# Nanobody against an Asp23/Gls24 family protein: working through interface mutations

Target, an Asp23/Gls24 family envelope stress response protein from Pseudonocardiaceae (possibly one domain of it): MPTTDRSPTEQLSEHIGDAVRGHPAVLRAHGGAFGEIASHLPGRQVTGVRVAEDGAVEIGVVALLDRPLPETAAELRDLVREAAGPVPVHITIAEVELPGDVQEDR

Starting binder, a 125-residue nanobody: QVQLVESGGGSVQAGGSLRLSCAASGYTDYVAYYGWFRQAPGKEREGVAALDLINEKTYYADSVKGRFTVSLDNAKNTVYLQMNSLKPEDTALYYCAATSQISAGALGSSSYDYWGQGTQVTVSA

Predicted structure:
């Protein structure tokens, strides 16, 4: 019996996660205060992405505070919709870091 | 880096209305969430209403839904709490709060970094 590839929902969650993590103001994904923003796949999870049964997408991030957060959020929303289509998107800014804090790692 | 000054509190009879204002200054472009909280004597501070600027959503405690409305005037950097159909149970010190991040929910006080000094609302029977 062939084991199927990832389901469409699993592929979507991973695709959204990749797109979000690629944004320059996203330092990392964040699963929310209780881990509630996550997609639970066989043997793993996609932290910071939840696709609801009605198709709405929730993402959670730790964001760089280098510009007004609504601008970062708008860009993230566009990235999610490029990956998932015209769905409702909820963005949780779980934590922020100042540019000086991040620049220390360079 | 964000300063918050509340005003508009006062005394009103049950059934009345009040509008609280919260003037925000400083690095307000980086605020993602504004909240209104209240604390009655002998009680813990509780979240009343919140405005999520990231998702353009509002949140309300069940006890105030349908009676209170939170809003923002961006041009004035002023957050409002319109309180209608006031009850004696609404008597409390009301605080405005702001933050760039929210990890414990929009109505959770621990999510908020910046706080005003509060304005008293007293509702008589």
């Amino acid at each position: 019996m062939p084991t199927t590839d990832r389901s469409p929902t699993e592929q979507l969650s991973e695709h959204i996660g990749d797109a979000v993590r690629g944004h320059p103001a996203v330092l990392r994904a964040h699963g929310g205060a209780f881990g509630e923003i996550a997609s639970h796949l066989p043997g793993r999870q996609v932290t910071g992405v939840r696709v609801a049964e009605d198709g709405a997408v929730e993402i959670g991030v730790v964001a760089l505070l280098d510009r007004p957060l609504p601008e970062t959020a708008a860009e993230l929303r566009d990235l999610v919709r490029e990956a998932a289509g015209p769905v409702p998107v909820h963005i949780t800014i779980a934590e922020v870091e100042l540019p000086g804090d991040v620049q220390e790692d360079r | 880096q964000v300063q918050l000054v509340e005003s508009g509190g006062g005394s009103v009879q049950a059934g009345g209305s009040l509008r609280l204002s919260c003037a925000a200054s400083g690095y307000t472009d980086y605020v993602a969430y504004y909240g209104w909280f209240r604390q009655a004597p002998g009680k813990e501070r509780e979240g009343v209403a919140a405005l999520d600027l990231i998702n353009e959503k509002t949140y309300y405690a069940d006890s105030v839904k349908g009676r209170f409305t939170v809003s923002l005037d961006n041009a004035k950097n002023t957050v409002y709490l319109q309180m209608n159909s006031l009850k004696p149970e609404d008597t409390a010190l009301y605080y405005c709060a702001a933050t760039s991040q929210i990890s414990a929910g929009a109505l959770g006080s621990s999510s908020y970094d910046y706080w005003g000094q509060g304005t008293q609302v007293t509702v008589s029977a």

Numbers count straight along each chain as shown, not by an antibody numbering scheme.

The starting nanobody sat against three neighboring pieces of the target: a loop with L65, R67 and P68, a helix with L69, P70, A73 and R77, and a strand running through H90, I91 and I93 towards E95 and V96. Much of this surface is greasy, with R77 and H90 as polar points and exposed strand backbone to hydrogen-bond with.

All three CDRs of the binder took part. In CDR1, D29 and Y30 lay on the loop, while the Y33 side chain hydrogen-bonded to the backbone of target I93. In CDR2, I54 filled the greasy pocket between helix and strand, and N55 hydrogen-bonded to R77, H90 and the backbone of I91. In CDR3, S100 and Q101 met the strand's far end, and I102 paired backbone to backbone with I93.

Everything here, structures and outcomes alike, comes from a structure prediction model rather than the bench, and real binding may differ.

## Round 1: I54->Y

Against the target, the I54->Y variant was predicted to perform far worse than the running best, so the start stayed in place. Binder I54 had packed on L69, P70, A73, I91 and I93 of the target, with its backbone hydrogen-bonded to R77. With tyrosine there, the model no longer settled on a binding mode. Probably the larger, partly polar ring suited that greasy pocket less well than compact isoleucine.

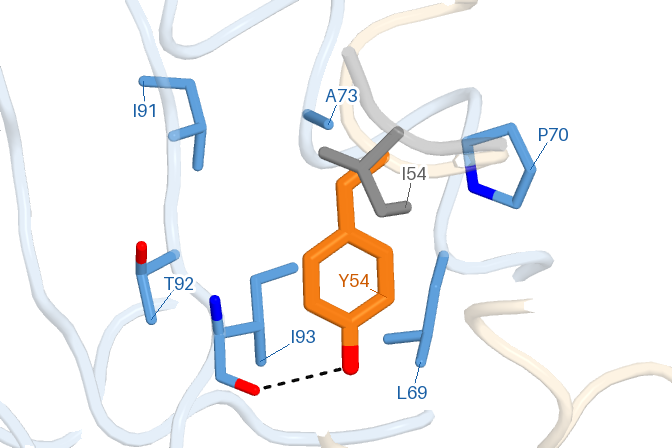
Close-up of I54->Y, with the old binder side chain in gray, the new one in orange and target residues, including L69, A73, I91 and I93, in blue. The close-ups each come from a single predicted structure, whose polar contacts are dashed; the discussion ignores those that don't recur across predictions.

## Round 2: N55->A/A104->V

The N55->A/A104->V variant of the binder was predicted to engage the target far less strongly than the running best did, and it was dropped. The N55 side chain had hydrogen-bonded to target R77, H90 and the I91 backbone; A104 had no steady contact. No reliable placement came back for the pair. Alanine cannot make those side-chain hydrogen bonds, which may be the reason, though A104->V was never tested apart.

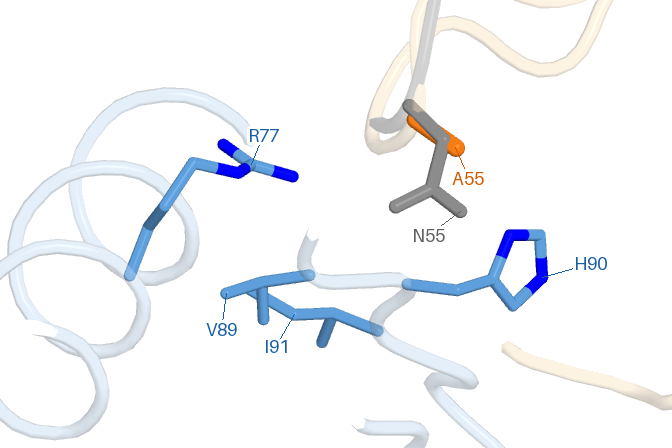
Close-up of N55->A, laid onto the earlier design's pose, with target residues R77, V89, H90 and I91.

## Round 3: Y30->S/Y33->A/S100->V

Were the binder to take on Y30->S/Y33->A/S100->V, the predicted result would be a large loss of binding. The running best was kept. Y30 had covered target L65, R67 and P68, Y33 had hydrogen-bonded to the backbone of I93, and S100 had rested on V96. The model could not place the triple variant with any certainty. Two tyrosines' worth of contact went at once, a plausible cause, but nothing here separates the three mutations.

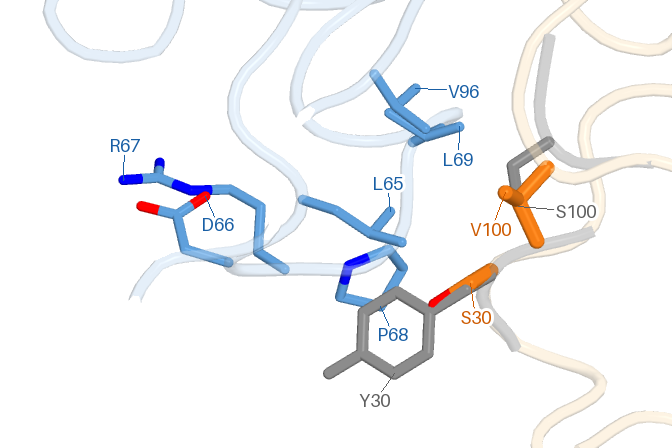
Close-up of Y30->S and S100->V, laid onto the earlier design's pose, with target residues including L65, R67, P68 and V96.

## Round 4: N55->R

N55->R appears strongly detrimental to predicted binding, and the running best did not change. This mutation came alone, so the effect belongs to position 55. Asparagine had linked target R77, H90 and the I91 backbone; with arginine, the predicted binding mode became unreliable. A likely factor is charge: a long, positive side chain was put next to the target's own positive R77.

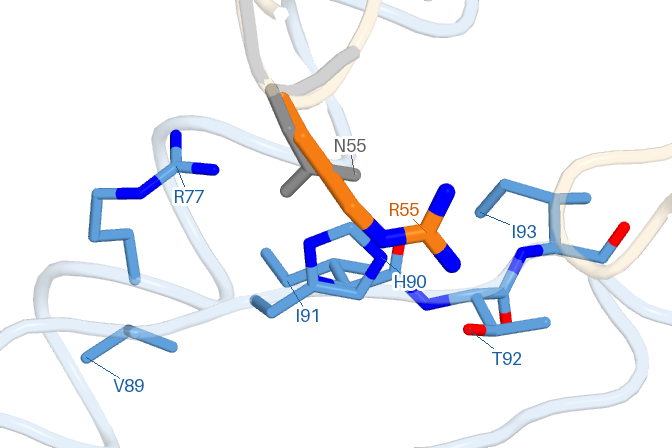
Close-up of N55->R, laid onto the earlier design's pose, with target residues including R77, H90 and I91.

## Round 5: D29->S/Y30->G

As a result of D29->S/Y30->G, predicted affinity toward the target is neither gained nor lost to any real degree. With no improvement, the variant was not carried forward. S29 still packed on target P68, as D29 had. G30 kept only a slight touch on L65 and L69 where Y30 had covered L65, R67 and P68, but binder Y27 now packed on L65. That substitute contact may have made up for the missing ring.

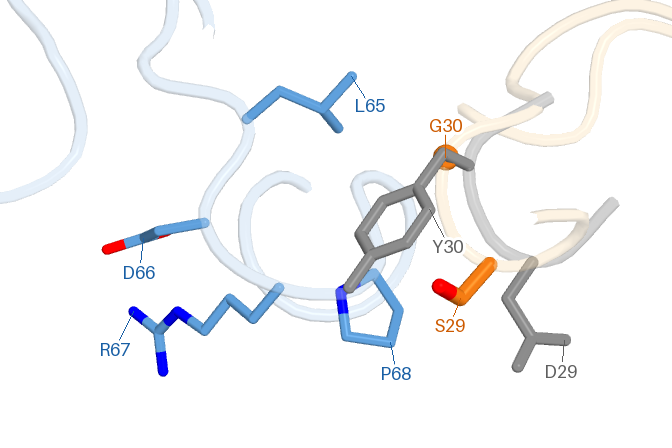
Close-up of D29->S and Y30->G, with target residues L65, D66, R67 and P68.

## Round 6: N55->W/Q101->W

In terms of binding the target, N55->W/Q101->W presumably makes the binder far inferior to the running best, which stayed as it was. N55 had its hydrogen bonds to target R77, H90 and the I91 backbone, while Q101 packed on E95 and V96 and hydrogen-bonded to the V96 backbone. The model found no dependable arrangement for the double variant. Two bulky rings replacing two amides probably cost both fit and hydrogen bonds, in shares that can't be divided.

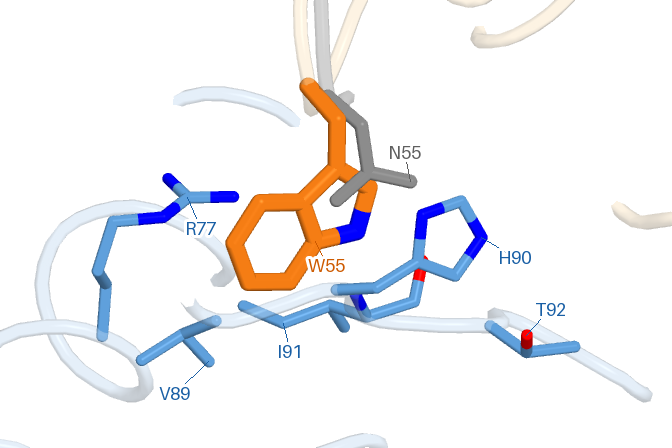
Close-up of N55->W, laid onto the earlier design's pose, with target residues including R77, H90 and I91.

## Round 7: Y33->Q/I102->M

Against the target, the Y33->Q/I102->M variant was predicted to perform better than the running best and took its place. Q33 made no steady contact, so the old Y33 hydrogen bond to the I93 backbone was gone. M102 kept the backbone pairing with target I93 and added side-chain packing on it. Elsewhere, binder D29 paired backbone to backbone with L69, and K57 hydrogen-bonded to H90. These gains may outweigh the lost bond, but the two mutations can't be credited separately.

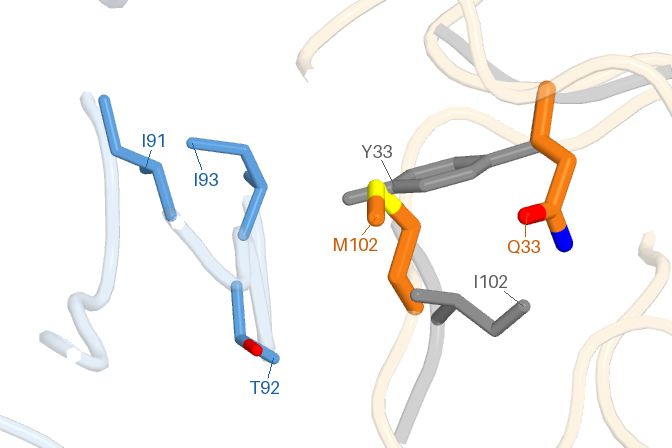
Close-up of Y33->Q and I102->M, with target residues I91, T92 and I93.

## Round 8: M102->N

The M102->N variant of the binder was predicted to engage the target more strongly than the running best did, and it became the new one. This was a single mutation, so the gain is its own. N102 kept the backbone pairing with target I93, and its side chain added hydrogen bonds to the backbone of I91 and I93. Binder Q101 lost its packing on V96. A short polar amide plausibly suits exposed strand backbone better than a greasy methionine.

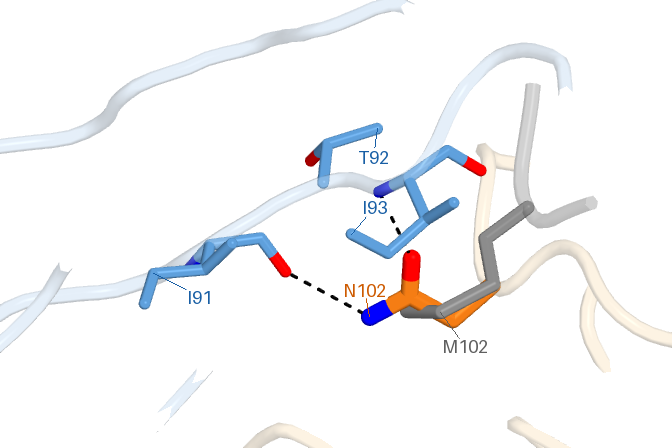
Close-up of M102->N, with target residues I91, T92 and I93.

## Round 9: N55->D/N102->R

Were the binder to take on N55->D/N102->R, the predicted result would be a large loss of binding, so the running best held. Both asparagines had been hydrogen-bonding to the target: N55 to R77, H90 and the I91 backbone, N102 to the backbone of I91 and I93. The model lost its confident placement. Each mutation swapped a neutral amide for a charge, which may have upset both networks. D55 might have been expected to get along with positive R77, so the contacts leave part of this unexplained.

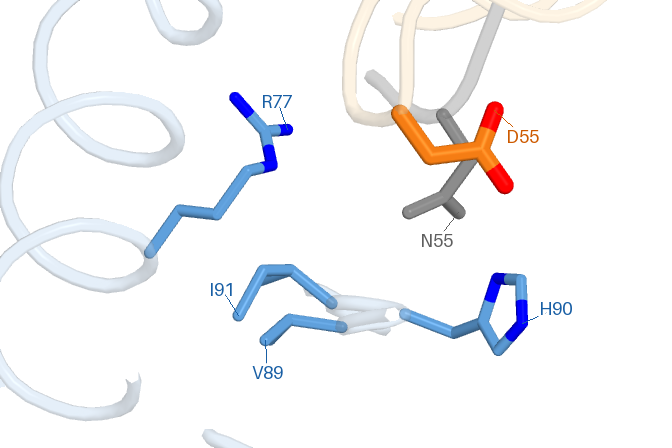
Close-up of N55->D, with target residues R77, V89, H90 and I91.

## Round 10: Y30->F/S100->D

Y30->F/S100->D appears detrimental to predicted binding, a plain loss rather than a collapse, and was not kept. F30 still packed on target L65 and R67 but no longer on P68. D100 packed on V96 just as S100 had. Putting a negative charge against greasy V96 is one possible cost; the small change in contacts does not settle which mutation did the harm.

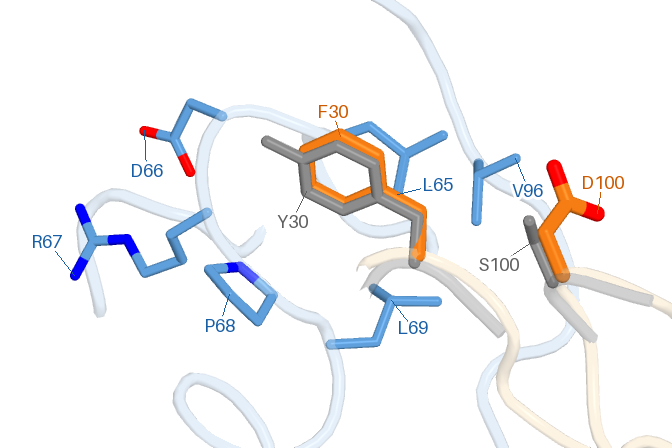
Close-up of Y30->F and S100->D, with target residues including L65, R67, P68 and V96.

## Round 11: Y30->V/I54->Y

As a result of Y30->V/I54->Y, much of the predicted affinity toward the target is lost, and the running best carried on. I54 had been packing on target L69, A73, I91 and I93, with Y30 over L65, R67 and P68. No trustworthy binding mode emerged. I54->Y had failed in the same way by itself in round 1, so the oversized ring in the pocket is a reasonable suspect, while the part played by V30 stays unknown.

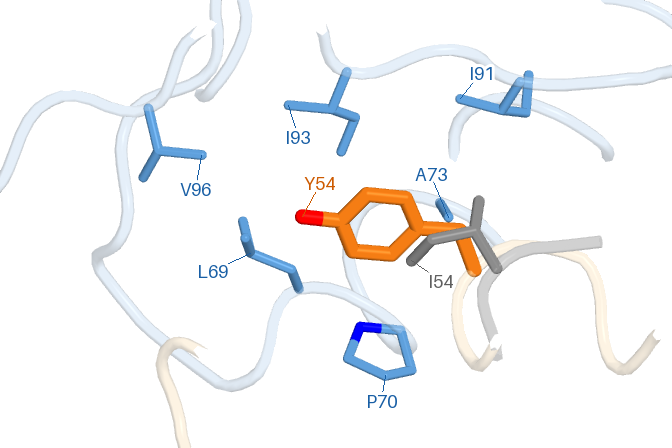
Close-up of I54->Y, with target residues including L69, A73, I91 and I93.

## Round 12: Y30->S/Q101->K/S103->I

In terms of binding the target, Y30->S/Q101->K/S103->I presumably makes the binder superior to the running best, and it was carried forward. S30 kept only L65, but the side chain of binder Y27 now hydrogen-bonded to the L65 backbone. K101 packed on target A94 and E95, where Q101 had met A94 alone. I103, in place of a serine with only fleeting contacts, packed on G32, A33, T92 and A94. Added greasy contact and a positive charge beside negative E95 probably helped, in unknown proportions.

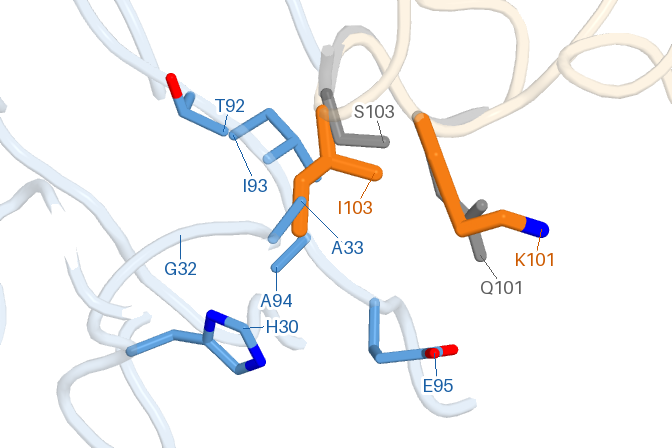
Close-up of Q101->K and S103->I, with target residues including G32, A33, T92, A94 and E95.

## Round 13: T28->I/A32->F

Against the target, the T28->I/A32->F variant was predicted to perform far worse than the running best, which was retained. I28, like T28, had no steady contact. F32 packed on target L69, I93 and V96, where A32 had only grazed L69, and binder L53 picked up P70. In exchange, Y27 lost its hydrogen bond to the L65 backbone, S30 its packing on L65 and S100 its packing on V96. The bulky ring may have pushed neighboring contacts out of place.

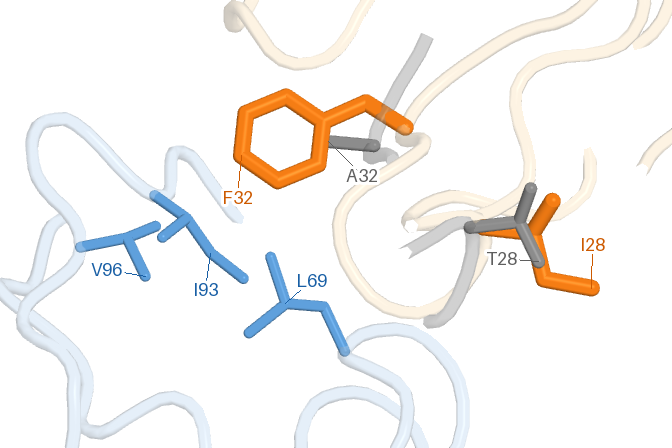
Close-up of A32->F, with target residues L69, I93 and V96.

## Round 14: D29->N/A32->F/Q33->A

The D29->N/A32->F/Q33->A variant of the binder was predicted to engage the target far less strongly than the running best did, so it went no further. N29 held P68 and its backbone pairing with L69, and added R67. F32 packed on L69 and I93, and binder E56 formed a salt bridge with target R77. Position 33 had no steady contact either way. Y27 and S30 again lost L65, and I54 lost A73. Crowding by F32 is again a possible reason, not an isolated one.

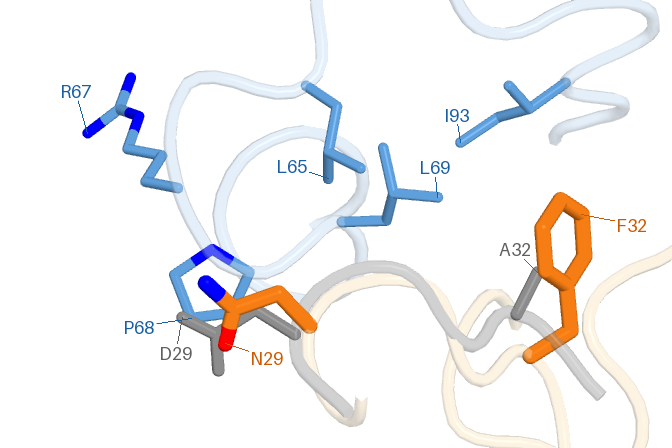
Close-up of D29->N and A32->F, with target residues L65, R67, P68, L69 and I93.

## Round 15: A32->I/K101->Q/N102->S

Were the binder to take on A32->I/K101->Q/N102->S, the predicted result would be a large loss of binding, and the running best stood. I32 packed on target L69, but Q101 lost the contacts K101 had made with A94 and E95. S102 kept only a side-chain hydrogen bond to the I93 backbone, without the one to I91, the backbone pairing or the packing on T92. The Y27 and S30 contacts with L65 went too. Serine's shorter side chain probably reaches less than asparagine's, though three mutations share the result.

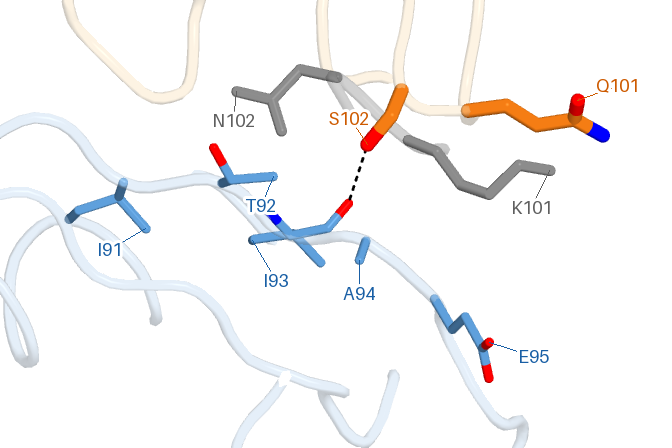
Close-up of K101->Q and N102->S, with target residues I91, T92, I93, A94 and E95.

## Round 16: I54->F/Y59->K

I54->F/Y59->K appears strongly detrimental to predicted binding, and the running best was left alone. F54 still packed on target L69, P70, A73 and I93 and kept its backbone hydrogen bond to R77, but lost I91. K59 gave up a slight touch on H90. Y27 lost its bond to the L65 backbone and N102 its packing on T92. A flat ring may fit the pocket less well than isoleucine, yet the contacts hardly account for so large a drop.

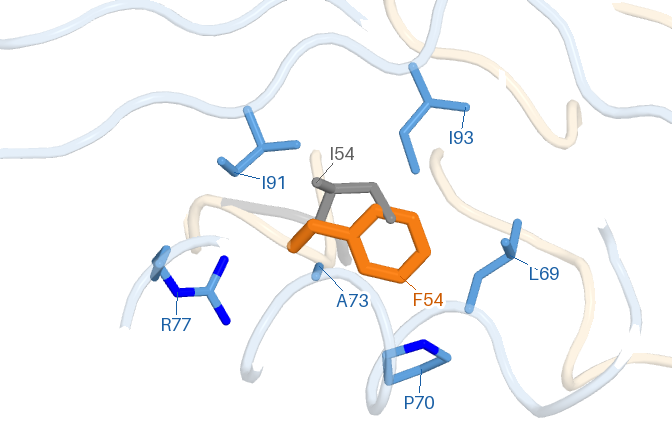
Close-up of I54->F, with target residues including L69, A73, R77, I91 and I93.

## The overall best

The best design was the round 12 variant, predicted to bind far better than the start. It carries Y30->S, Y33->Q, Q101->K, I102->N and S103->I.

Final binder: QVQLVESGGGSVQAGGSLRLSCAASGYTDSVAQYGWFRQAPGKEREGVAALDLINEKTYYADSVKGRFTVSLDNAKNTVYLQMNSLKPEDTALYYCAATSKNIAGALGSSSYDYWGQGTQVTVSA

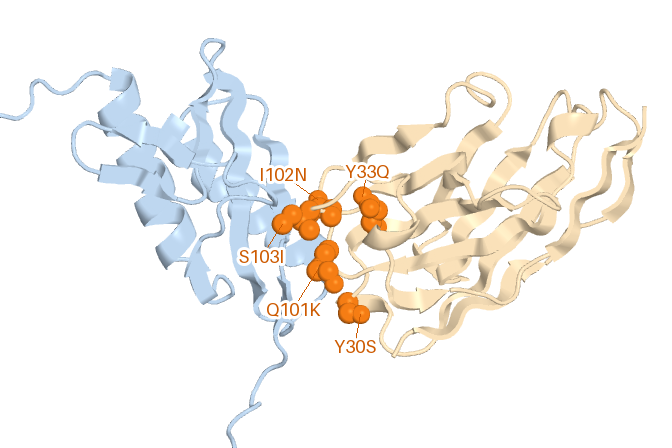
The whole final complex, with the target in pale blue, the binder in pale orange and the side chains that differ from the start as orange spheres.

## What this target wants from a binder

The predictions favor a compact, greasy side chain at binder position 54, in the pocket formed by target L69, A73, I91 and I93. Isoleucine was never bettered there: tyrosine failed alone, and both tyrosine and phenylalanine failed in company.

Position 55 wants asparagine, whose side chain serves R77, H90 and the I91 backbone together. Arginine failed alone; alanine, tryptophan and aspartate failed alongside other mutations.

Position 102 favors a short side chain that can hydrogen-bond to the strand backbone at I91 and I93. Asparagine beat methionine directly, while arginine and serine appeared only in losing combinations.

At 101 and 103, lysine near E95 and isoleucine against G32, A33, T92 and A94 look favorable, but they arrived together with Y30->S and their shares are unknown. Position 30 seems tolerant, since losing its big ring was compatible with an equal or better prediction, particularly when Y27 took over L65. Position 33 did not need its tyrosine once 102 had changed too.

The predictions advise against filling position 32: phenylalanine and isoleucine gained packing on L69, yet every variant carrying them lost the Y27 and S30 contacts with L65 and ranked far worse. Other mutations were always present, so that remains a strong suspicion. More contact in one spot is no bargain if it disturbs the rest of the interface.